# Tuning a minibinder against an FAD-binding monooxygenase

The target is an FAD-binding monooxygenase from Pseudomonadota, possibly just one domain of it.

Target sequence: MSDSLPSDVIQAIAISNAKSIGEQPAILANLALAQQIFNQNMQQQIALSQQQAMNQVQMAATAKSIAMIDNCKNQDTIDQLTRDIEKLIRDMDMMQNRRGTAG

Starting binder: SMEKAVKDVEKADKEANKKGDDKSQIALLKAFIPIIKAIIEFLEKSSDDKSIKKLLKAYKKLLKANKRLIKALENS

Predicted structure:
Amino acid sequence: MSDSLPSDVIQAIAISNAKSIGEQPAILANLALAQQIFNQNMQQQIALSQQQAMNQVQMAATAKSIAMIDNCKNQDTIDQLTRDIEKLIRDMDMMQNRRGTAG
Amino acid sequence: SMEKAVKDVEKADKEANKKGDDKSQIALLKAFIPIIKAIIEFLEKSSDDKSIKKLLKAYKKLLKANKRLIKALENS
């Protein structure tokens, strides 16, 4: 009998080594995909928080404007409303740009 | 009426906070439009004071910004 390893044992070792080498690219690709998904989830959470903050500013400006209609028009209230609305417009423009519209 | 328009905004705001999706945000932005238009009409009848004119101009830009954002969300 031969002193060398049997042919089927050598082939089994070669298949195992090829399988291990072939799986490293798949493992790296899965890790990269997981990082992509995590980054996308983080960006969605940030965008949602900014959207909710924008909604809160618009709610507050609306309430102040209705109170102005019902009660009185003092100069400080009017100037603060203008600044709040200008910030709101900037936030809306940022949200529009984040959505990647052609416009 | 203004009271109904405010109630519609309050309901839409709660739904947008709960769901956080584009459909609920579009509904909230649309609910603001009649209120913004009513405020514009009120300011147009108000005095020609410089601060009122600046506020009116900002509200007109806000109306346009709401419409642009609605369109962007509908197209995304």
């Amino acid at each position: 009998m031969s002193d060398s390893l049997p042919s089927d044992v050598i082939q089994a070792i070669a298949i195992s080594n090829a399988k291990s080498i072939g799986e490293q690219p798949a493992i790296l690709a899965n890790l990269a995909l997981a990082q992509q998904i995590f980054n996308q989830n983080m960006q969605q959470q940030i965008a949602l928080s900014q959207q909710q903050a924008m909604n809160q500013v618009q709610m507050a400006a609306t309430a102040k404007s209705i109170a102005m209609i019902d009660n009185c028009k003092n100069q400080d209230t009017i100037d603060q409303l203008t600044r709040d609305i200008e910030k709101l417009i900037r936030d809306m423009d940022m949200m529009q740009n984040r959505r990647g519209t052609a416009g | 009426s203004m009271e109904k328009a405010v109630k519609d905004v309050e309901k839409a705001d709660k739904e947008a906070n709960k769901k956080g999706d584009d459909k609920s945000q579009i509904a909230l932005l649309k609910a603001f439009i009649p209120i913004i238009k009513a405020i514009i009409e009120f300011l147009e009848k108000s005095s020609d004071d410089k601060s009122i004119k600046k506020l009116l101009k900002a509200y007109k830009k806000l109306l346009k910004a709401n419409k642009r954002l609605i369109k962007a969300l509908e197209n995304s």

Every structure and binding effect here, however plausible, is computed rather than measured.

## 1. Candidate D22P, A58K

Problem: The binder's Asp22 (helix 2) forms a salt bridge with the target's Arg99, and Ala58 (helix 3) touches the target's Ile85. Could D22P with A58K weaken the interaction?

Solution: Unlikely; predicted binding stays similar, so the starting design stands. Pro22 loses the bridge, while Lys58 forms one with the target's Glu86. The two effects may cancel.

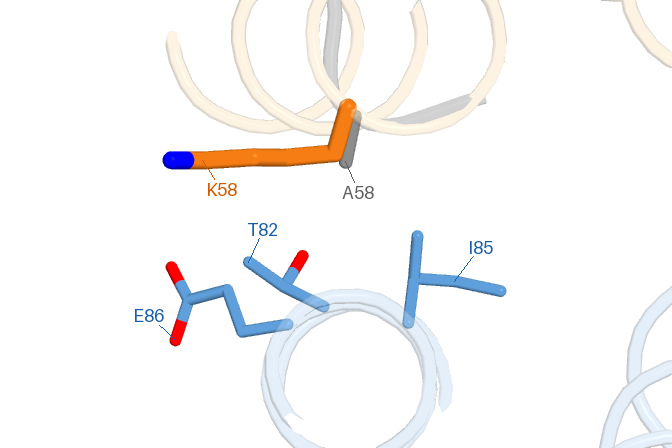
A58K beside the target's Thr82, Ile85 and Glu86, with the old side chain gray, the new one orange and target residues blue. These views use one predicted model apiece and draw its polar contacts as dashes; the description keeps to bonds found in a majority of the models.

## 2. Candidate I35L

Problem: The binder's Ile35 (helix 2) rests against the target's Thr62. Does I35L make a better binder?

Solution: Yes, in the prediction, and it is carried forward. Leu35 keeps that contact, and the binder's Ile39 now reaches Thr62 too. Leucine's different branching may let the helices fit more snugly.

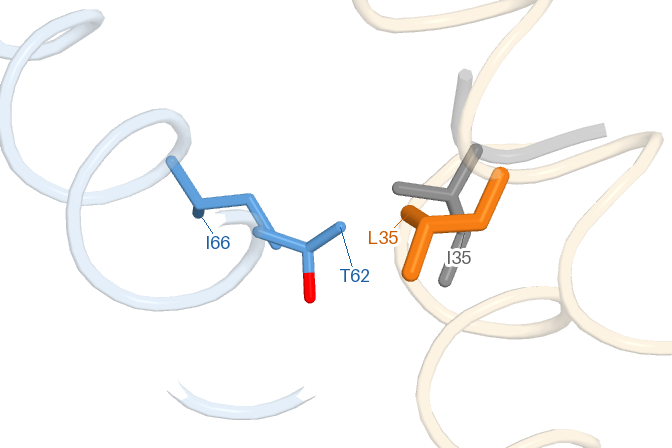
I35L beside the target's Thr62 and Ile66.

## 3. Candidate D13E

Problem: The binder's Asp13 (helix 1) touches the target's Met59. True or false: D13E changes binding very little.

Solution: True, as modelled, so Asp13 stays. Glutamate keeps both the charge and the contact, and its extra length finds no new partner.

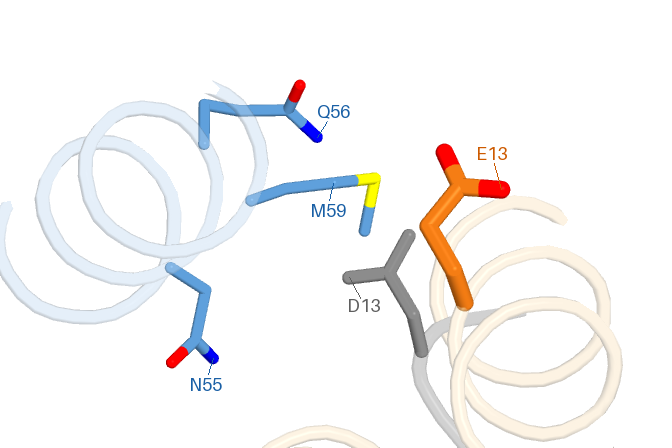
D13E beside the target's Asn55, Gln56 and Met59.

## 4. Candidate Y59R, S76D

Problem: The binder's Tyr59 (helix 3) hydrogen-bonds to the target's Ser65 and leans on Ile85. Its terminal Ser76 hydrogen-bonds to the target's Arg99. Can Y59R with S76D out-bind the best design so far?

Solution: No, it is predicted to fall far short and is dropped. No reliable bound arrangement emerges. Putting a charge in tyrosine's partly hydrophobic site is a plausible cause, but neither substitution is isolated.

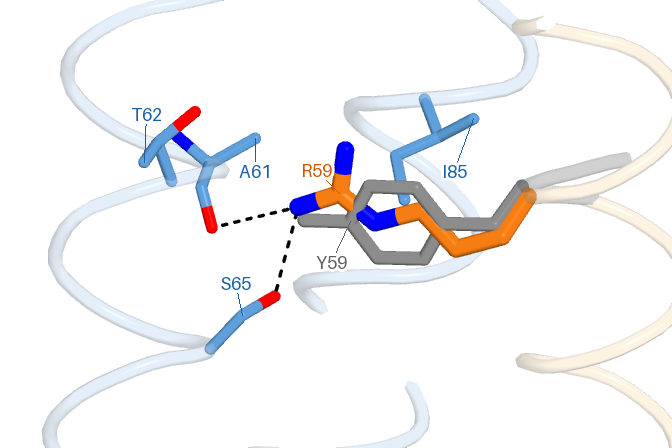
Y59R beside the target's Ala61, Thr62, Ser65 and Ile85.

## 5. Candidate F32W

Problem: The binder's Phe32 (helix 2) lies against the target's Gln58 and Met59. Could F32W weaken the interaction?

Solution: Yes, predicted binding weakens, so Phe32 stays. Trp32 adds the target's Thr62, but the binder's Ile39 loses that residue, and its Asn66 loses a hydrogen bond to Gln58. The larger ring probably disturbs the surrounding fit.

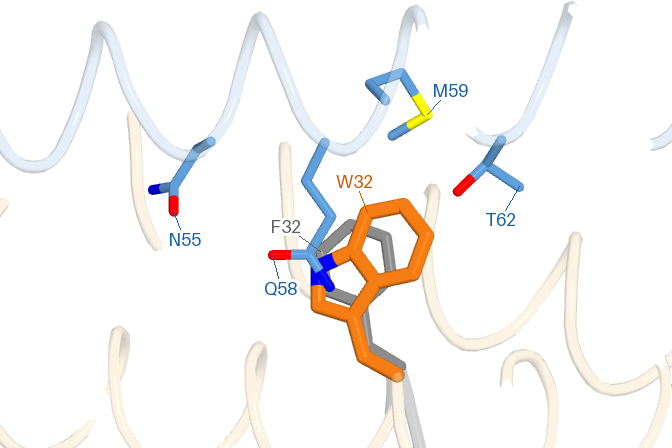
F32W beside the target's Asn55, Gln58, Met59 and Thr62.

## 6. Candidate L62M

Problem: The binder's Leu62 (helix 3) nestles among the target's Ile85, Leu88, Ile89 and Met92. Does L62M improve on the best design so far?

Solution: No, it is a poorer binder in the model and is set aside. Met62 gains the target's Gln58 but loses Met92. Branched leucine probably fills this hydrophobic patch better than slender, flexible methionine.

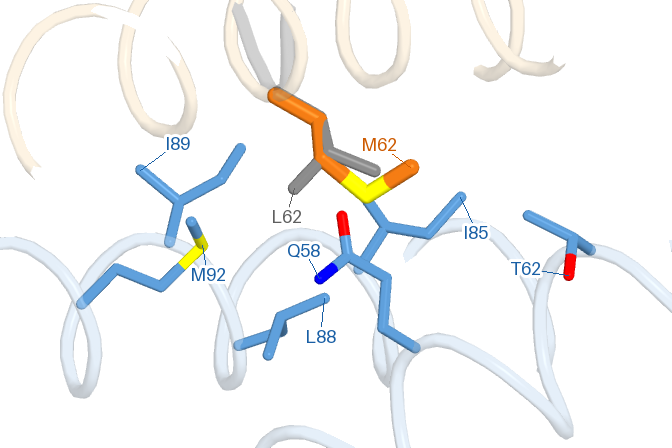
L62M among the target's Gln58, Ile85, Leu88, Ile89 and Met92.

## 7. Candidate S51E

Problem: The binder's Ser51 (helix 3) hydrogen-bonds to the target's Gln75 and Asp79 and touches Ile78. True or false: S51E changes binding very little.

Solution: False; predicted binding deteriorates, so Ser51 stays. Glu51 loses the hydrogen bonds and brings a negative charge close to Asp79, which likely repels it.

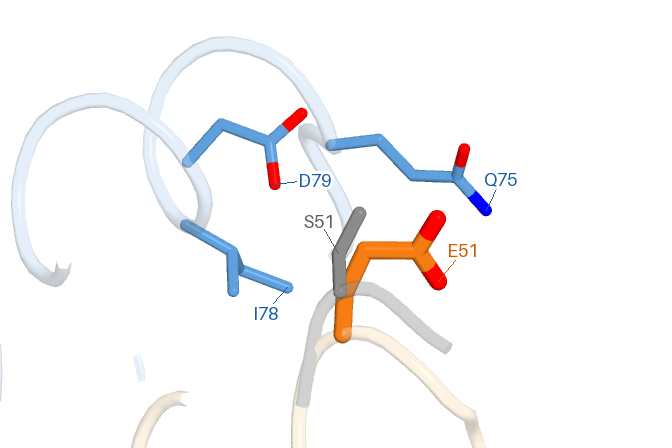
S51E beside the target's Gln75, Ile78 and Asp79.

## 8. Candidate L35T, I39S, S51H

Problem: The binder's Leu35 and Ile39 (helix 2) meet the target's Thr62, Ile39 also meets Ser65, and binder Ser51 bonds to Gln75 and Asp79. Can L35T, I39S and S51H together out-bind the best design so far?

Solution: No, the prediction is a tie, and none is kept. Thr35 holds Thr62, Ser39 only grazes Ser65, and His51 bonds to Gln75 without bringing a negative charge near Asp79. New contacts from the binder's Phe42 and Leu43 to the target's Met68 may offset the smaller side chains.

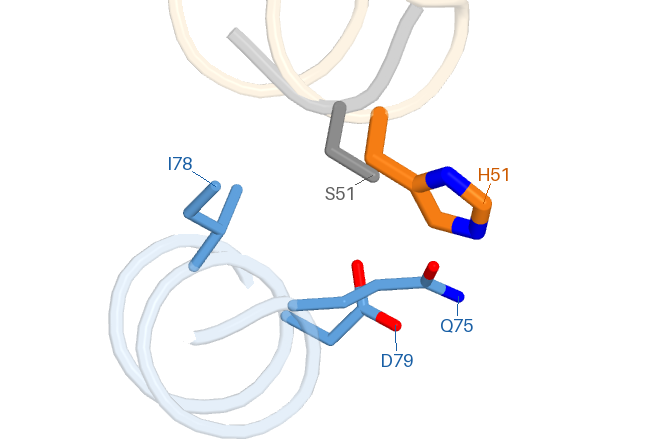
S51H beside the target's Gln75, Ile78 and Asp79.

## 9. Candidate L28V, S47E, A58L

Problem: The binder's Leu28 (helix 2) touches the target's Asn55, its loop residue Ser47 has no steady partner, and its Ala58 touches the target's Ile85. Could L28V, S47E and A58L weaken the interaction?

Solution: Unlikely; they should strengthen it, according to the model, and all are kept. Val28 only brushes Asn55, Glu47 stays unengaged, and Leu58 reaches the target's Thr82 and Glu86. The binder's Arg68 also gains a hydrogen bond to the target's Gln96. Leucine's added surface may help, though the credit cannot be divided.

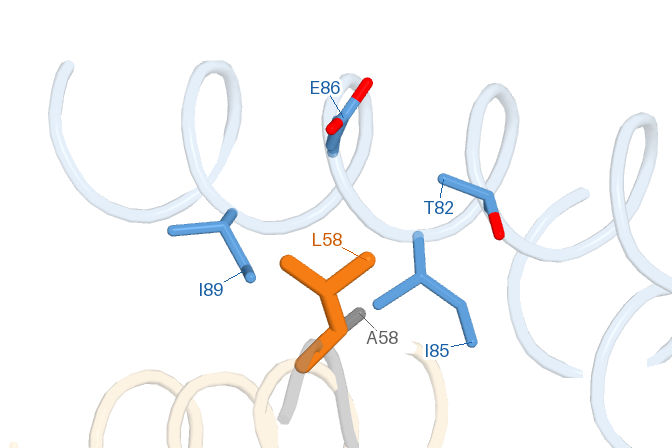
A58L beside the target's Thr82, Ile85, Glu86 and Ile89.

## 10. Candidate Q25S, F32N, L58Y

Problem: The binder's Gln25 (helix 2) hydrogen-bonds to the target's Asn55, Phe32 covers the target's Gln58, Met59 and Thr62, and Leu58 meets its Thr82 and Glu86. Do Q25S, F32N and L58Y make a better binder?

Solution: No, a far poorer one in the prediction, and it is discarded. The model cannot place it convincingly on the target. Shrinking the helix 2 side chains may strip away packing, and tyrosine may crowd its site, but the effects are inseparable.

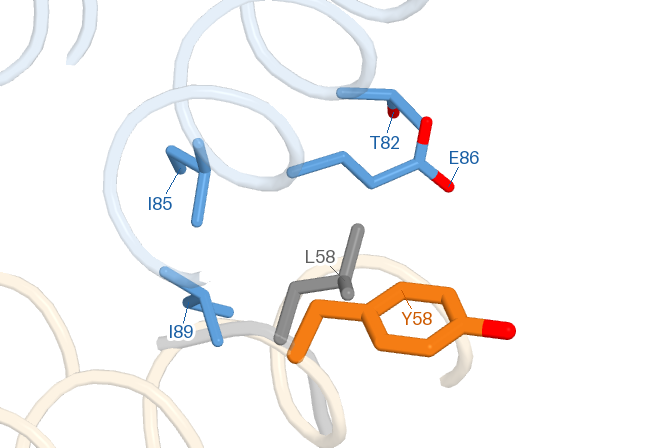
L58Y, laid onto the earlier design's pose, beside the target's Thr82, Ile85, Glu86 and Ile89.

## 11. Candidate F42E

Problem: The binder's Phe42 (helix 2) rests on the target's Ile69. True or false: F42E changes binding very little.

Solution: False; predicted binding improves, and Glu42 is adopted. It still touches Ile69, presumably through its carbon stem. Elsewhere, the binder's Asp13 gains a hydrogen bond to the target's Gln56, while other bonds disappear. The contacts do not clearly explain the gain.

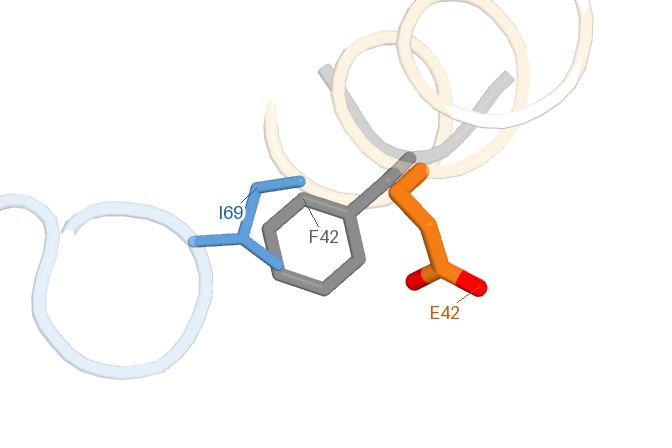
F42E beside the target's Ile69.

## 12. Candidate L62M

Problem: With Glu42 in place, the binder's Leu62 still contacts the target's Ile85, Leu88, Ile89 and Met92. Can L62M out-bind the best design so far?

Solution: No, it falls short in the prediction, and Leu62 stays. Methionine again loses Met92, supporting the idea that shape matters here as well as hydrophobicity.

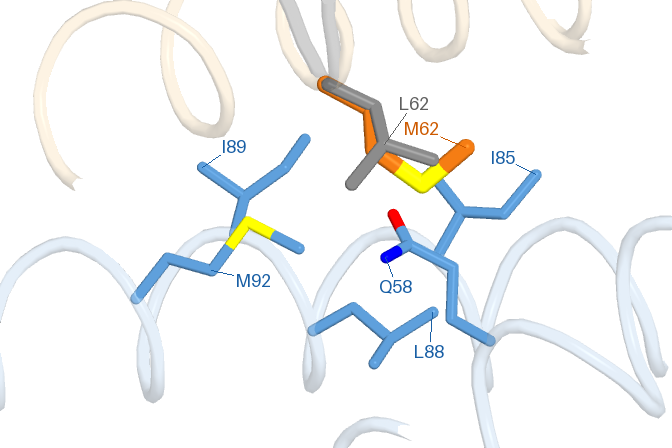
L62M among the target's Ile85, Leu88, Ile89 and Met92.

## 13. Candidate A5L, L73Q

Problem: The binder's Ala5 (helix 1) has no steady target contact, and its Leu73 (helix 3) lies against the target's Arg99. Could A5L with L73Q weaken the interaction?

Solution: Unlikely; binding is predicted to strengthen, and both are kept. Leu5 stays off the target, while Gln73 keeps Arg99 and hydrogen-bonds to the target's Gln51. An amide plausibly suits these polar neighbours, though Leu5 could contribute indirectly.

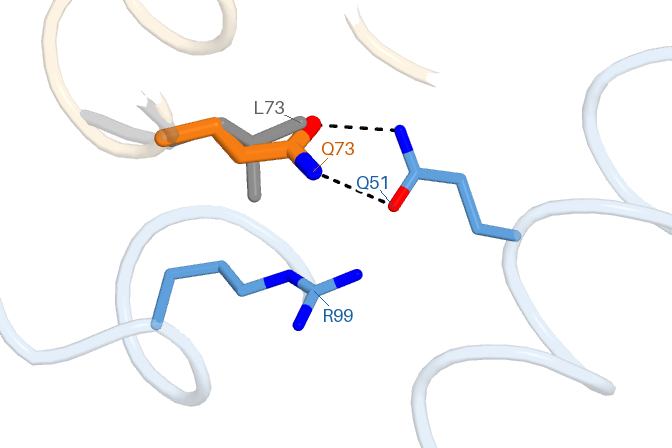
L73Q beside the target's Gln51 and Arg99.

## 14. Candidate M2L, Y59L

Problem: The binder's Met2 (helix 1) touches the target's Ile66, and its Tyr59 engages the target's Ser65 and Ile85. Is the version with M2L and Y59L a better binder?

Solution: No, it is modelled as poorer and is dropped. Leu2 loses Ile66 and merely skims the target's Ile69. Leu59 keeps Ile85 but has no hydroxyl to bond with Ser65. Either loss could matter.

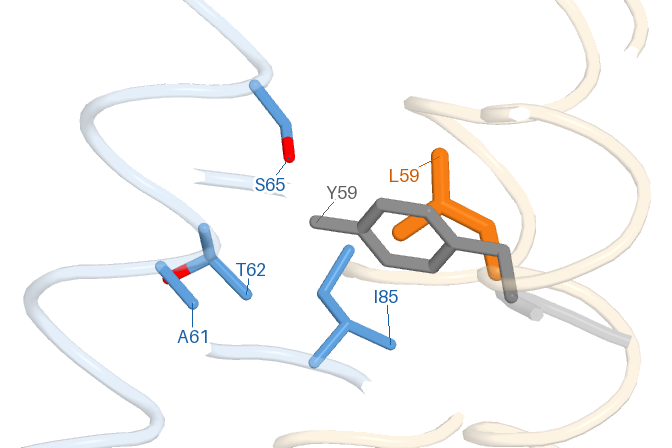
Y59L beside the target's Ala61, Thr62, Ser65 and Ile85.

## 15. Candidate L35F, A72M

Problem: The binder's Leu35 sits on the target's Thr62, and its Ala72 (helix 3) only just reaches the target's Gln96 and Arg99. True or false: L35F with A72M changes binding very little.

Solution: False; predicted binding deteriorates sharply, and neither is kept. Phe35 adds the target's Ile66, and Met72 presses against Gln96 and Arg99. However, the binder's Met2 loses Ile66, Ile39 loses Thr62, and Asp22 loses its salt bridge. The added bulk may displace established contacts.

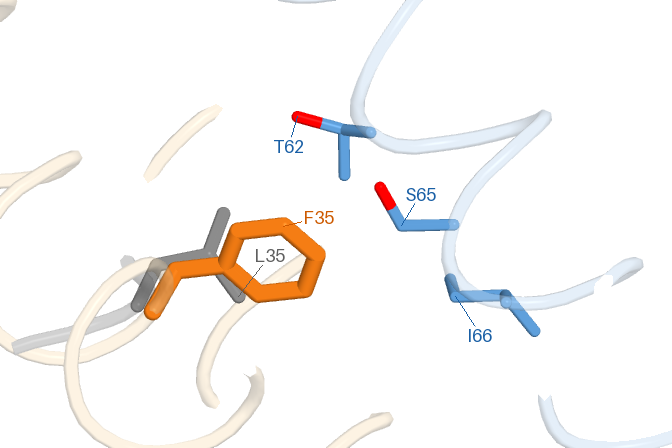
L35F beside the target's Thr62, Ser65 and Ile66.

## 16. Candidate E42F, L43I

Problem: The binder's Glu42 and Leu43 (helix 2) both touch the target's Ile69. Can E42F with L43I out-bind the best design so far?

Solution: No, predicted binding falls short, so both are dropped. Phe42 keeps Ile69, but Ile43 loses it. The result fits the earlier preference for Glu42, and the lost contact may add to the cost.

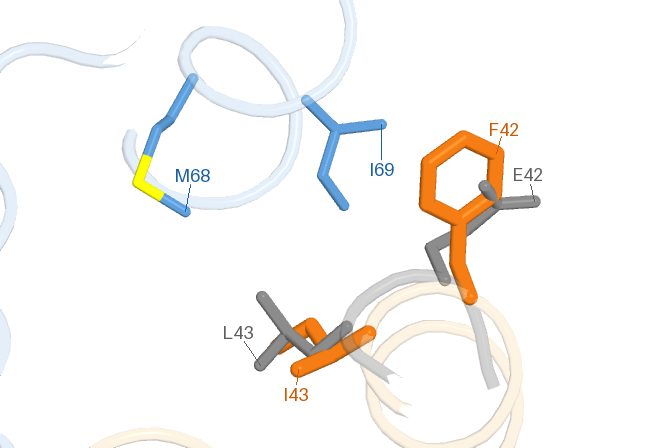
E42F and L43I beside the target's Met68 and Ile69.

## 17. Candidate D22W, Q25Y

Problem: The binder's Asp22 pairs with the target's Arg99, while its Gln25 touches the target's Leu48 and Gln51 and hydrogen-bonds to Asn55. Could D22W with Q25Y weaken the interaction?

Solution: Yes, the model suggests it does, and neither is kept. Trp22 spreads over the target's Ala47, Leu48, Gln51 and Arg99, and Tyr25 reaches Gln52. The extra surface apparently cannot make up for losses that include the salt bridge and the Asn55 bond.

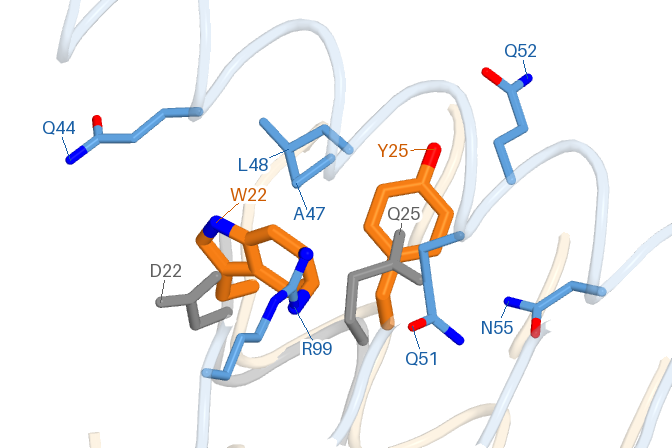
D22W and Q25Y beside the target's Ala47, Leu48, Gln51, Gln52, Asn55 and Arg99.

## What this target wants

The best design overall is candidate 13, which carries A5L, L28V, I35L, F42E, S47E, A58L and L73Q. It is predicted to bind far better than the starting design, with a confidently modelled interface.

Final binder: SMEKLVKDVEKADKEANKKGDDKSQIAVLKAFIPLIKAIIEELEKSEDDKSIKKLLKLYKKLLKANKRLIKAQENS

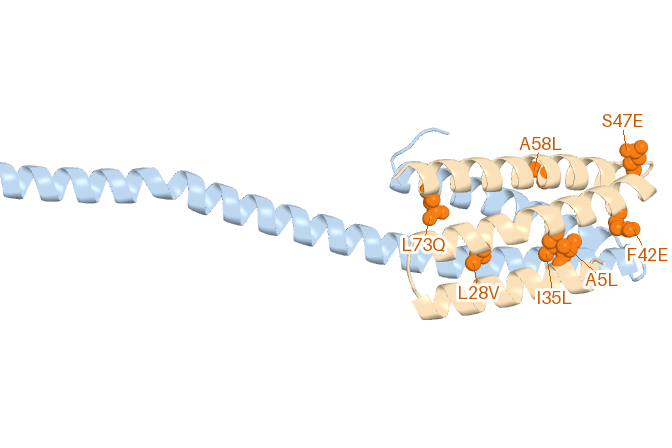
The final complex, with the target pale blue, the binder pale orange and side chains that differ from the start as orange spheres.

The predictions favor a well-fitted hydrophobic centre. On the binder's helix 2, Phe32 and Leu35 cover the target's Met59 and Thr62. On helix 3, Leu58 and Leu62 meet the target's Ile85 and Ile89, with Leu62 also reaching Met92. The binder's Tyr59 offers both a ring for packing and a hydroxyl for the target's Ser65, though it is never changed alone.

Around that centre, they favor polar side chains with matching partners: binder Asp22 with target Arg99, Gln25 with Asn55, Ser51 with Gln75, and Gln73 with Gln51. At binder position 42, glutamate is preferred to phenylalanine, for unclear reasons.

They disfavor tryptophan at binder position 32, methionine at 62 and a negative charge at 51. Combinations that replace Tyr59, enlarge positions 35 and 72, or put aromatic rings at 22 and 25 also fare worse. Extra contact surface seems a poor trade when it displaces an existing fit.